Lecture notes: a nanobody on the face of a peptidase C39 domain

The surface covered here mixes greasy patches with charge. Strands and a helix offer hydrophobic side chains and an arginine, while the loops add small residues, a leucine and an acidic residue. The target is a peptidase C39 domain-containing protein from Enterobacterales, and the binder is a nanobody, a single antibody domain that makes most of its contacts through three loops, CDR1 to CDR3.

Target sequence: MKTHPQYEPWLQGMLIIAKHYRLDFSAEHVRVTINHESQSPRQLVLEEMARQLGLGMRVVAAEAVSLDPWRLPLLAEFTGGQIAVITRMDNEGNVSLQFSGDGGLETTLTLEALGTRLKTLLVLRPLESTPDARGRLH

Starting binder sequence: QVQLQESGGGLVQAGGSLRLSCAASGYLSGILNIGWYRQAPGKEREFVAAILSSGSIKYADSVKGRFTISRDNAKNTVYLQMNSLKPEDTAVYYCAALRLEDEFKRYWGQGTQVTVSS

Predicted complex (target, then binder):
Amino acid sequence: MKTHPQYEPWLQGMLIIAKHYRLDFSAEHVRVTINHESQSPRQLVLEEMARQLGLGMRVVAAEAVSLDPWRLPLLAEFTGGQIAVITRMDNEGNVSLQFSGDGGLETTLTLEALGTRLKTLLVLRPLESTPDARGRLH
Amino acid sequence: QVQLQESGGGLVQAGGSLRLSCAASGYLSGILNIGWYRQAPGKEREFVAAILSSGSIKYADSVKGRFTISRDNAKNTVYLQMNSLKPEDTAVYYCAALRLEDEFKRYWGQGTQVTVSS
């Protein structure tokens, strides 16, 4: 199975979030789509990857104030290009992350260390029931 | 920059032991974690064990009780003691370090082959 180096870290992060929401999906189908859409703008590719995993995607400000327990888990890109899922925050300013490719290893950082290094921050949530499906039933 | 060099791989019978070494050099301050990953043919790379900057140690469930990670700070070397080896432990083992001060850049060694025969 072929992987796309640019998007595989993002896919791994999205899979962590999909698993958190107990979504059932095909990672291989997403990889096929990525291979066909390599010429599209990055944000559109990320949005389609998320949709195929049952997730809606929204970009939020990549700043420490955007890190809120109500928003977790979040998908983050750091200024060095690394991708991680921010999984937890405690009341003491400690933030837990899982970097793509780390096999579930959780790393803890202060909010300050994390926030100064954010480049992209995505909120991913399960898509609501499709309006077409519910529209047909009503 | 960080350079990592693994050694100690080889062929061993099931039930045997091996000790892997990872010698680190370069700019070693700011390492958030350093540890071991492995990749079997046709499989994705998986986490094995790591020492965090806090001193905490983490193991993958598949190796707990059989593998022990340790560090010799005087030699800037991390070790993986692998006991009770099984054929499913056969893989290329990589040392890796995650460095905060390089924007979470991950540095990888070249890998060392471990083959466990039945």

Residues are counted sequentially along each chain, not by an antibody numbering scheme. Everything said below about structure or binding comes from computer prediction; nothing has been measured.

In the starting model, CDR3 does much of the work. Binder Phe104 sits among target Phe78, Gln82, Phe99, Leu109 and Arg117, with binder Leu98 against Phe99 and binder Leu100 against Arg117. Charge pairs link binder Glu101 to target Arg117 and binder Arg106 to target Asp102. From CDR1, Leu32 covers target Thr107 and Leu109, while Asn33 hydrogen-bonds to Thr107. Around target Leu105 lie binder Phe47, Ala50 and Lys58. Each round makes one substitution in the parent sequence, the best design so far. Before reading on from each substitution, try to guess its result.

1. The first round makes the substitution D102P in CDR3 of the binder. The predicted effect is positive, and proline joins the parent sequence. Neither the old aspartate nor the new proline has a lasting contact with the target, so the benefit is indirect. Nearby, binder Phe47 now meets target Asp102, Leu52 meets Leu105 and Leu100 meets Leu109, while Glu103 loses its hydrogen bond to Thr79 and its contact with Gly80, and Phe104 leaves Gln82. Losing a negative charge may matter, but the contacts do not settle it.

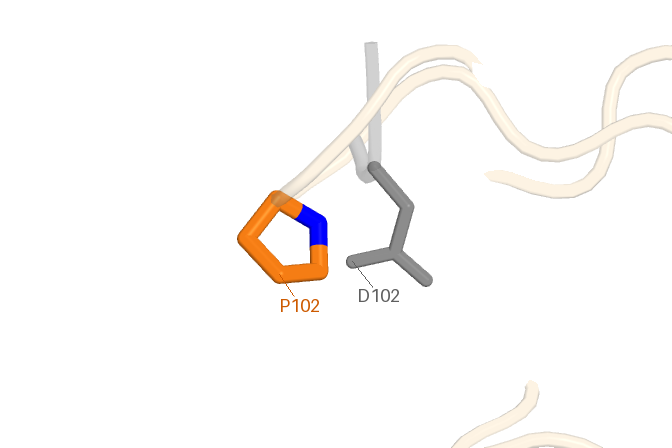
Close-up of D102P with the old binder laid onto the new pose, old side chain gray and new one orange; no target residue is close enough to be drawn. Throughout, dashed lines are the polar contacts of just the one model drawn; the text counts only contacts that most of the models share.

2. Next comes R106T, also in CDR3. The predicted effect is strongly negative, so arginine stays. In the parent sequence, binder Arg106 forms a salt bridge with target Asp102; threonine finds no lasting partner, and the binder shifts on the surface. Binder Asn33 turns to the backbone of target Thr108, and Tyr37 gives up its hydrogen bond to Asp102 for contact with Leu105. The likely reason is charge: threonine is neutral and cannot answer an aspartate as arginine does.

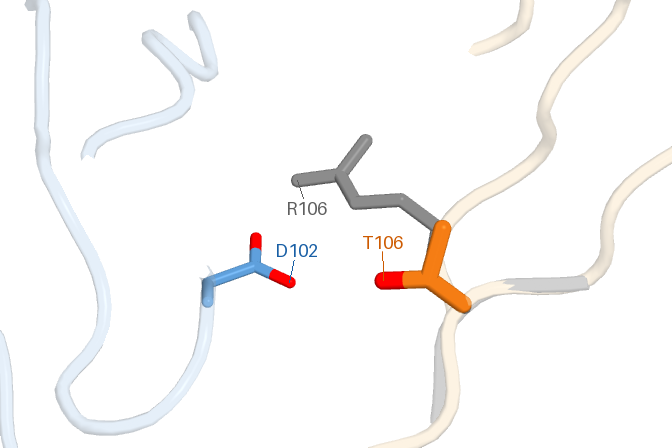
Close-up of R106T with the old binder laid onto the new pose, showing target Asp102.

3. This round tries N33E in CDR1. The predicted effect is negative, and the parent sequence is unchanged. Binder Asn33 had rested against target Leu105 and hydrogen-bonded to Thr107. Glutamate instead hydrogen-bonds to the backbone of Thr108, in a different overall pose. One plausible reason is that the new negative charge is unwelcome on a surface that already carries target Asp102 and Glu106.

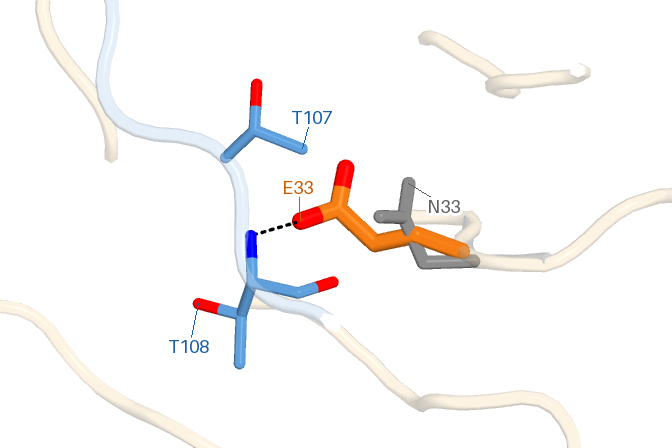
Close-up of N33E with the old binder laid onto the new pose, showing target Thr107 and Thr108.

4. The substitution L98V trims a CDR3 side chain. The predicted effect is strongly negative, and leucine is kept. Binder Leu98 lies against target Gln82 and Phe99. With valine, the prediction no longer settles on a trustworthy placement, so no new contacts can be read. Valine is just as greasy but smaller, which suggests that this spot needs leucine's full size.

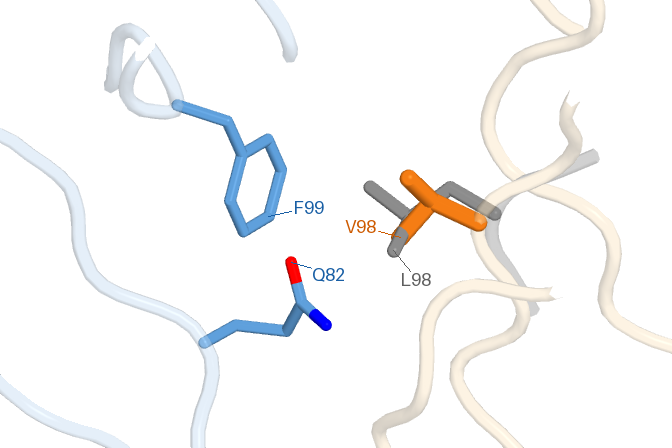
Close-up of L98V, showing target Gln82 and Phe99.

5. L100F puts an aromatic ring further along CDR3. The predicted effect is negative, and the parent sequence stands. Binder Leu100 had touched target Leu109 and Arg117; phenylalanine keeps only a hydrogen bond from its backbone to Arg117. Elsewhere, Glu103 reaches Gly80, Phe104 reaches Gln82 and the backbone of Pro102 bonds to Arg117, but Asn33 loses its hydrogen bond to Thr107. The larger ring is probably a poor fit here.

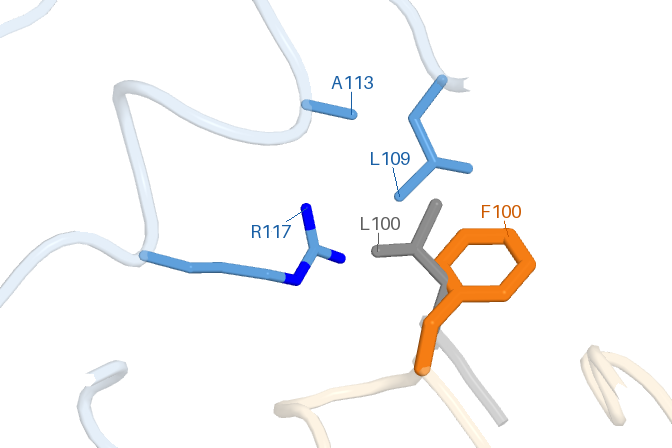
Close-up of L100F, showing target Leu109, Ala113 and Arg117.

6. Position 98 returns with L98G. The predicted effect is strongly negative, and leucine remains. Glycine has no side chain to set against target Gln82 and Phe99, and again the model offers no dependable placement. Valine and glycine both supply less greasy surface than leucine, so lost size is a reason that fits both results.

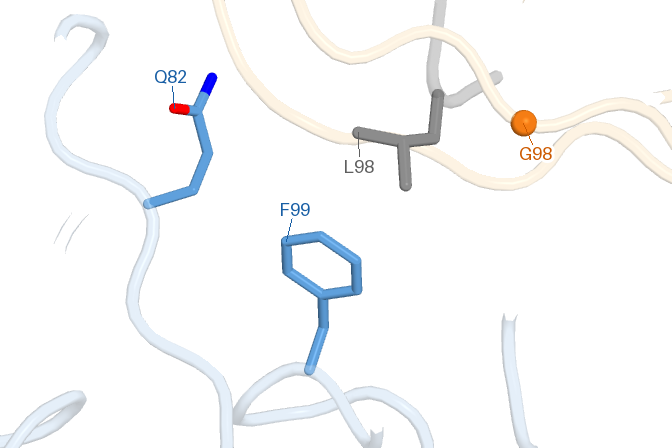
Close-up of L98G, showing target Gln82 and Phe99.

7. In CDR1, L32H swaps a greasy side chain for a polar ring. The predicted effect is strongly negative, leaving the parent sequence as it was. Binder Leu32 covers target Thr107 and Leu109, and the histidine version has no reliably predicted pose. Histidine is likely too polar to replace leucine beside Leu109.

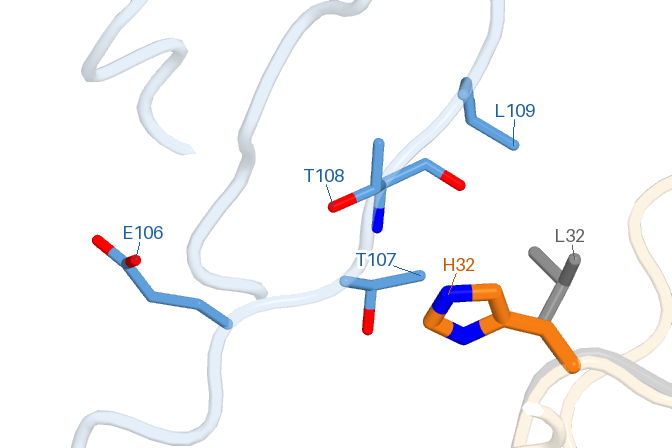
Close-up of L32H with the variant laid onto the earlier design's pose, showing target Glu106, Thr107, Thr108 and Leu109.

8. The substitution F104N falls at the centre of the CDR3 contact. The predicted effect is strongly negative, and phenylalanine stays for now. It lies against target Phe78, Phe99 and Arg117, whereas asparagine leaves the model without a believable placement. A small polar side chain probably cannot make up for the greasy contact with two target phenylalanines.

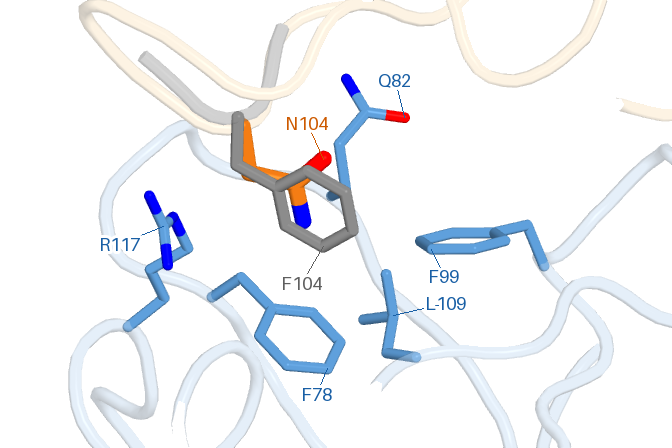
Close-up of F104N with the variant laid onto the earlier design's pose, showing target Phe78, Gln82, Phe99, Leu109 and Arg117.

9. L52F enlarges a CDR2 side chain. The predicted effect is negative, so leucine is retained. Binder Leu52 sits on target Leu105; phenylalanine only grazes Leu105, Glu106 and Thr107. Lys58 gains a hydrogen bond to the backbone of Glu106, but Leu32 loses Thr107, and Asn33 loses both Leu105 and its hydrogen bond to Thr107. The added bulk may be crowding the CDR1 contacts.

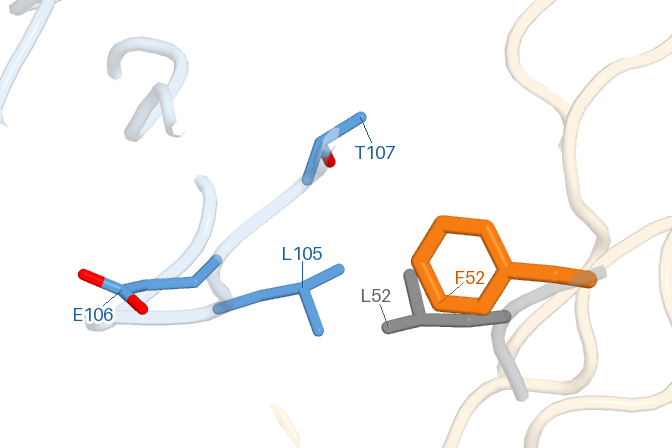
Close-up of L52F, showing target Leu105, Glu106 and Thr107.

10. F104I revisits the middle of CDR3. The predicted effect is positive, and isoleucine enters the parent sequence. The new side chain keeps the old contacts with target Phe78, Phe99 and Arg117 and adds Gln82. Nearby, binder Glu103 touches Thr79 and hydrogen-bonds to the backbone of Gly80, while Leu100 exchanges its contact with Leu109 for a backbone hydrogen bond to Arg117. Set beside asparagine's failure, this suggests that the pocket needs a greasy side chain but not an aromatic one.

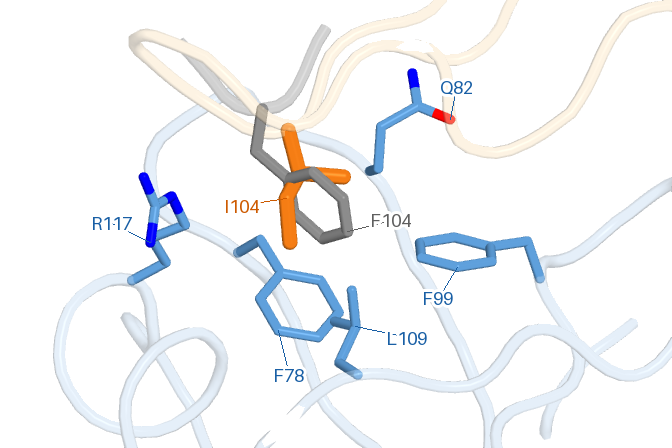
Close-up of F104I, showing target Phe78, Gln82, Phe99, Leu109 and Arg117.

11. N33L makes a CDR1 position greasy. The predicted effect is neutral, so the parent sequence does not change. Binder Asn33 rests against target Leu105, while leucine makes only light contact with Asp102, Leu105 and Thr107. The backbone of Pro102 gains a hydrogen bond to Arg117. Leucine brings no charge, unlike the glutamate tried earlier, which may be why it is tolerated.

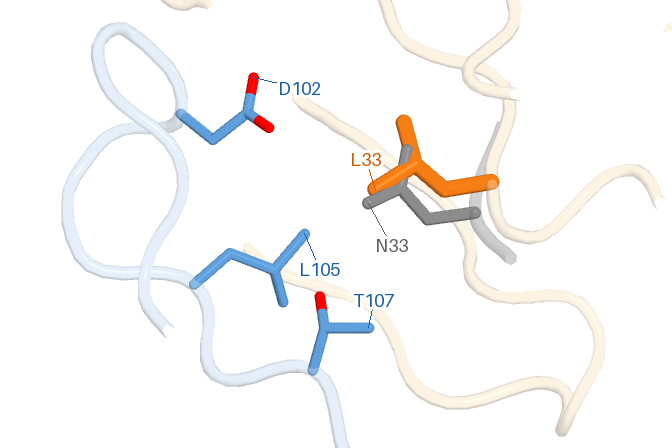
Close-up of N33L, showing target Asp102, Leu105 and Thr107.

12. A50G removes a methyl group from CDR2. The predicted effect is negligible, and alanine stays. Both residues only brush against target Leu105, and no other contact changes. So small a loss at so light a contact would be expected to matter little.

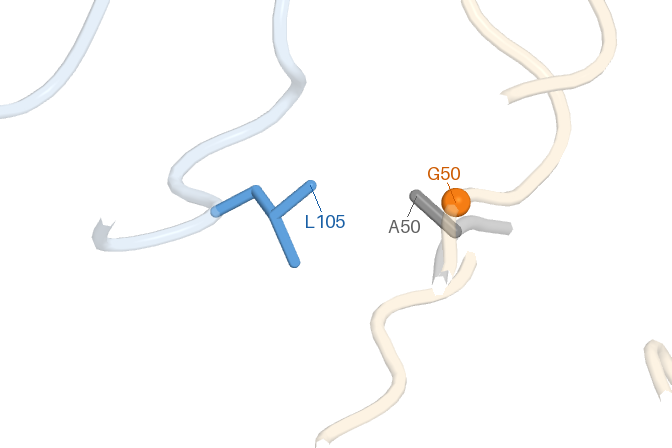
Close-up of A50G, showing target Leu105.

13. With E101G, CDR3 gives up a charged side chain. The predicted effect is positive, and glycine joins the parent sequence. Binder Glu101 had formed a salt bridge with target Arg117; glycine instead hydrogen-bonds to that arginine through its backbone, as does neighbouring Pro102. Leu100 regains Leu109 but loses its own backbone bond to Arg117, and Glu103 loses its bond to Gly80. Backbone contacts may stand in for the lost charge pair, though they do not fully explain the gain.

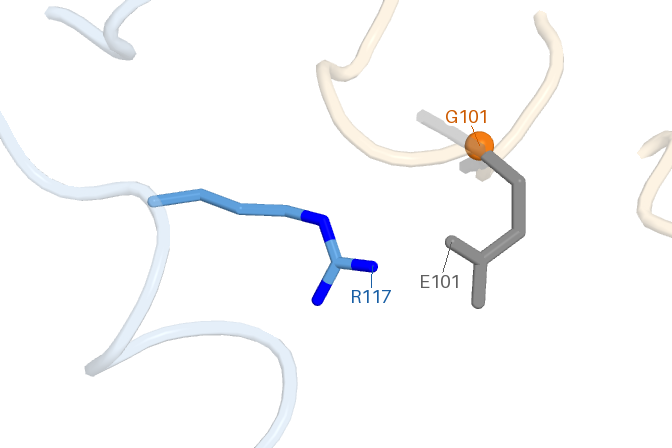
Close-up of E101G, showing target Arg117.

14. L100F is tried again, now in the updated parent sequence. The predicted effect is once more negative, and leucine holds its place. This time phenylalanine keeps target Leu109 and Arg117 and adds Ala113, so a count of neighbours would mislead. The contacts do not explain the result; excess size remains a reasonable guess, and it fits both attempts.

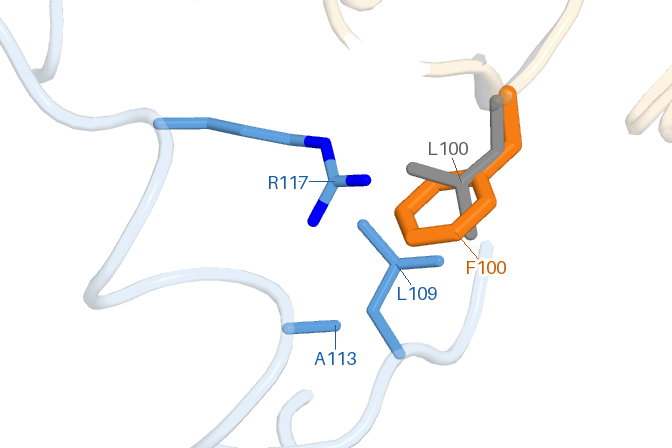
Close-up of L100F, showing target Leu109, Ala113 and Arg117.

15. N33L also returns in the new background. The predicted effect is again neutral, and asparagine is kept. It hydrogen-bonds to target Asp102 and Thr107 and rests on Leu105, where leucine makes only glancing contact with all three. Leu52 loses Glu106 and Thr107, and Lys58 loses Gly104, but Arg106 gains a hydrogen bond to Gln82. These gains and losses may roughly cancel.

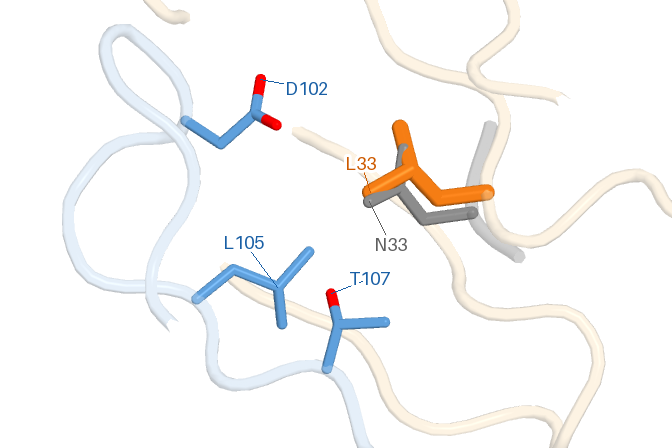
Close-up of N33L, showing target Asp102, Leu105 and Thr107.

16. I57T places a polar side chain in CDR2. The predicted effect is flat, and isoleucine stays. Neither residue has a lasting contact with the target, which fits the lack of change. Binder Leu52 does lose its contacts with Glu106 and Thr107, apparently at no predicted cost.

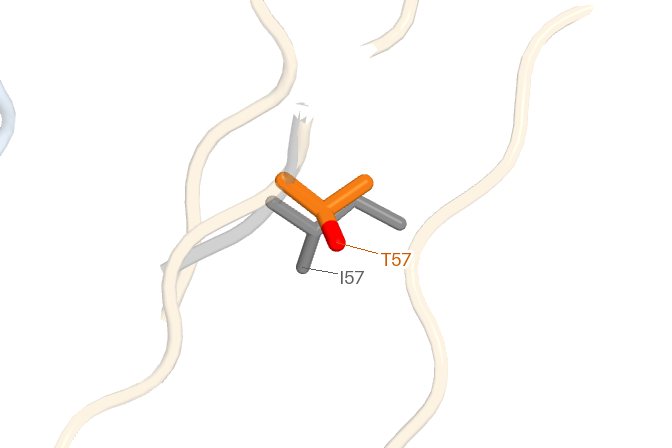
Close-up of I57T; no target residue is close enough to be drawn.

That was the last round. The best design carries D102P, F104I and E101G, and its predicted improvement over the starting binder is large.

Final binder sequence: QVQLQESGGGLVQAGGSLRLSCAASGYLSGILNIGWYRQAPGKEREFVAAILSSGSIKYADSVKGRFTISRDNAKNTVYLQMNSLKPEDTAVYYCAALRLGPEIKRYWGQGTQVTVSS

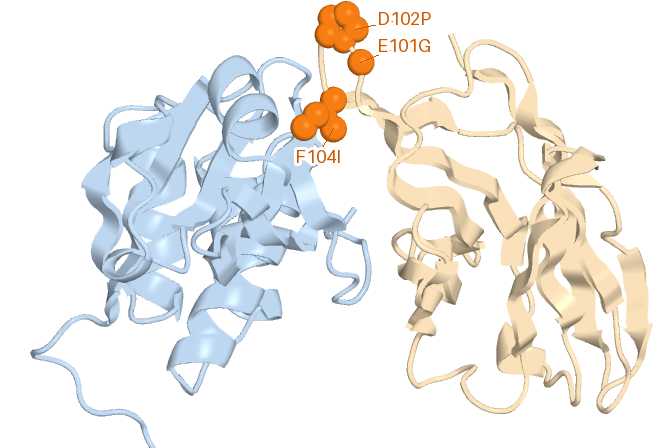
The whole final complex, with the target pale blue, the binder pale orange and the side chains that differ from the start shown as orange spheres.

What does this target want from a binder? The predictions favor a greasy core. Position 98 should be leucine, since both smaller replacements fail badly against target Gln82 and Phe99. Position 32 also favors leucine, with histidine a poor substitute beside Thr107 and Leu109. Position 104 needs a greasy side chain among Phe78, Gln82, Phe99 and Arg117: isoleucine is preferred to phenylalanine, and asparagine is to be avoided. At positions 100 and 52, leucine is favored over the larger phenylalanine.

Charge matters in particular places. Arginine at 106 should stay to pair with target Asp102, at least in preference to threonine. Glutamate at 101 is dispensable despite its salt bridge with Arg117, and glycine is predicted to do better, although it was tested only with Pro102 and Ile104 already present. Proline is favored over aspartate at 102 for reasons the contacts leave open. At position 33, asparagine and leucine are predicted to serve about equally well, but glutamate should be avoided. Positions 50 and 57 tolerate the small changes tried, so they offer some freedom but no demonstrated gain.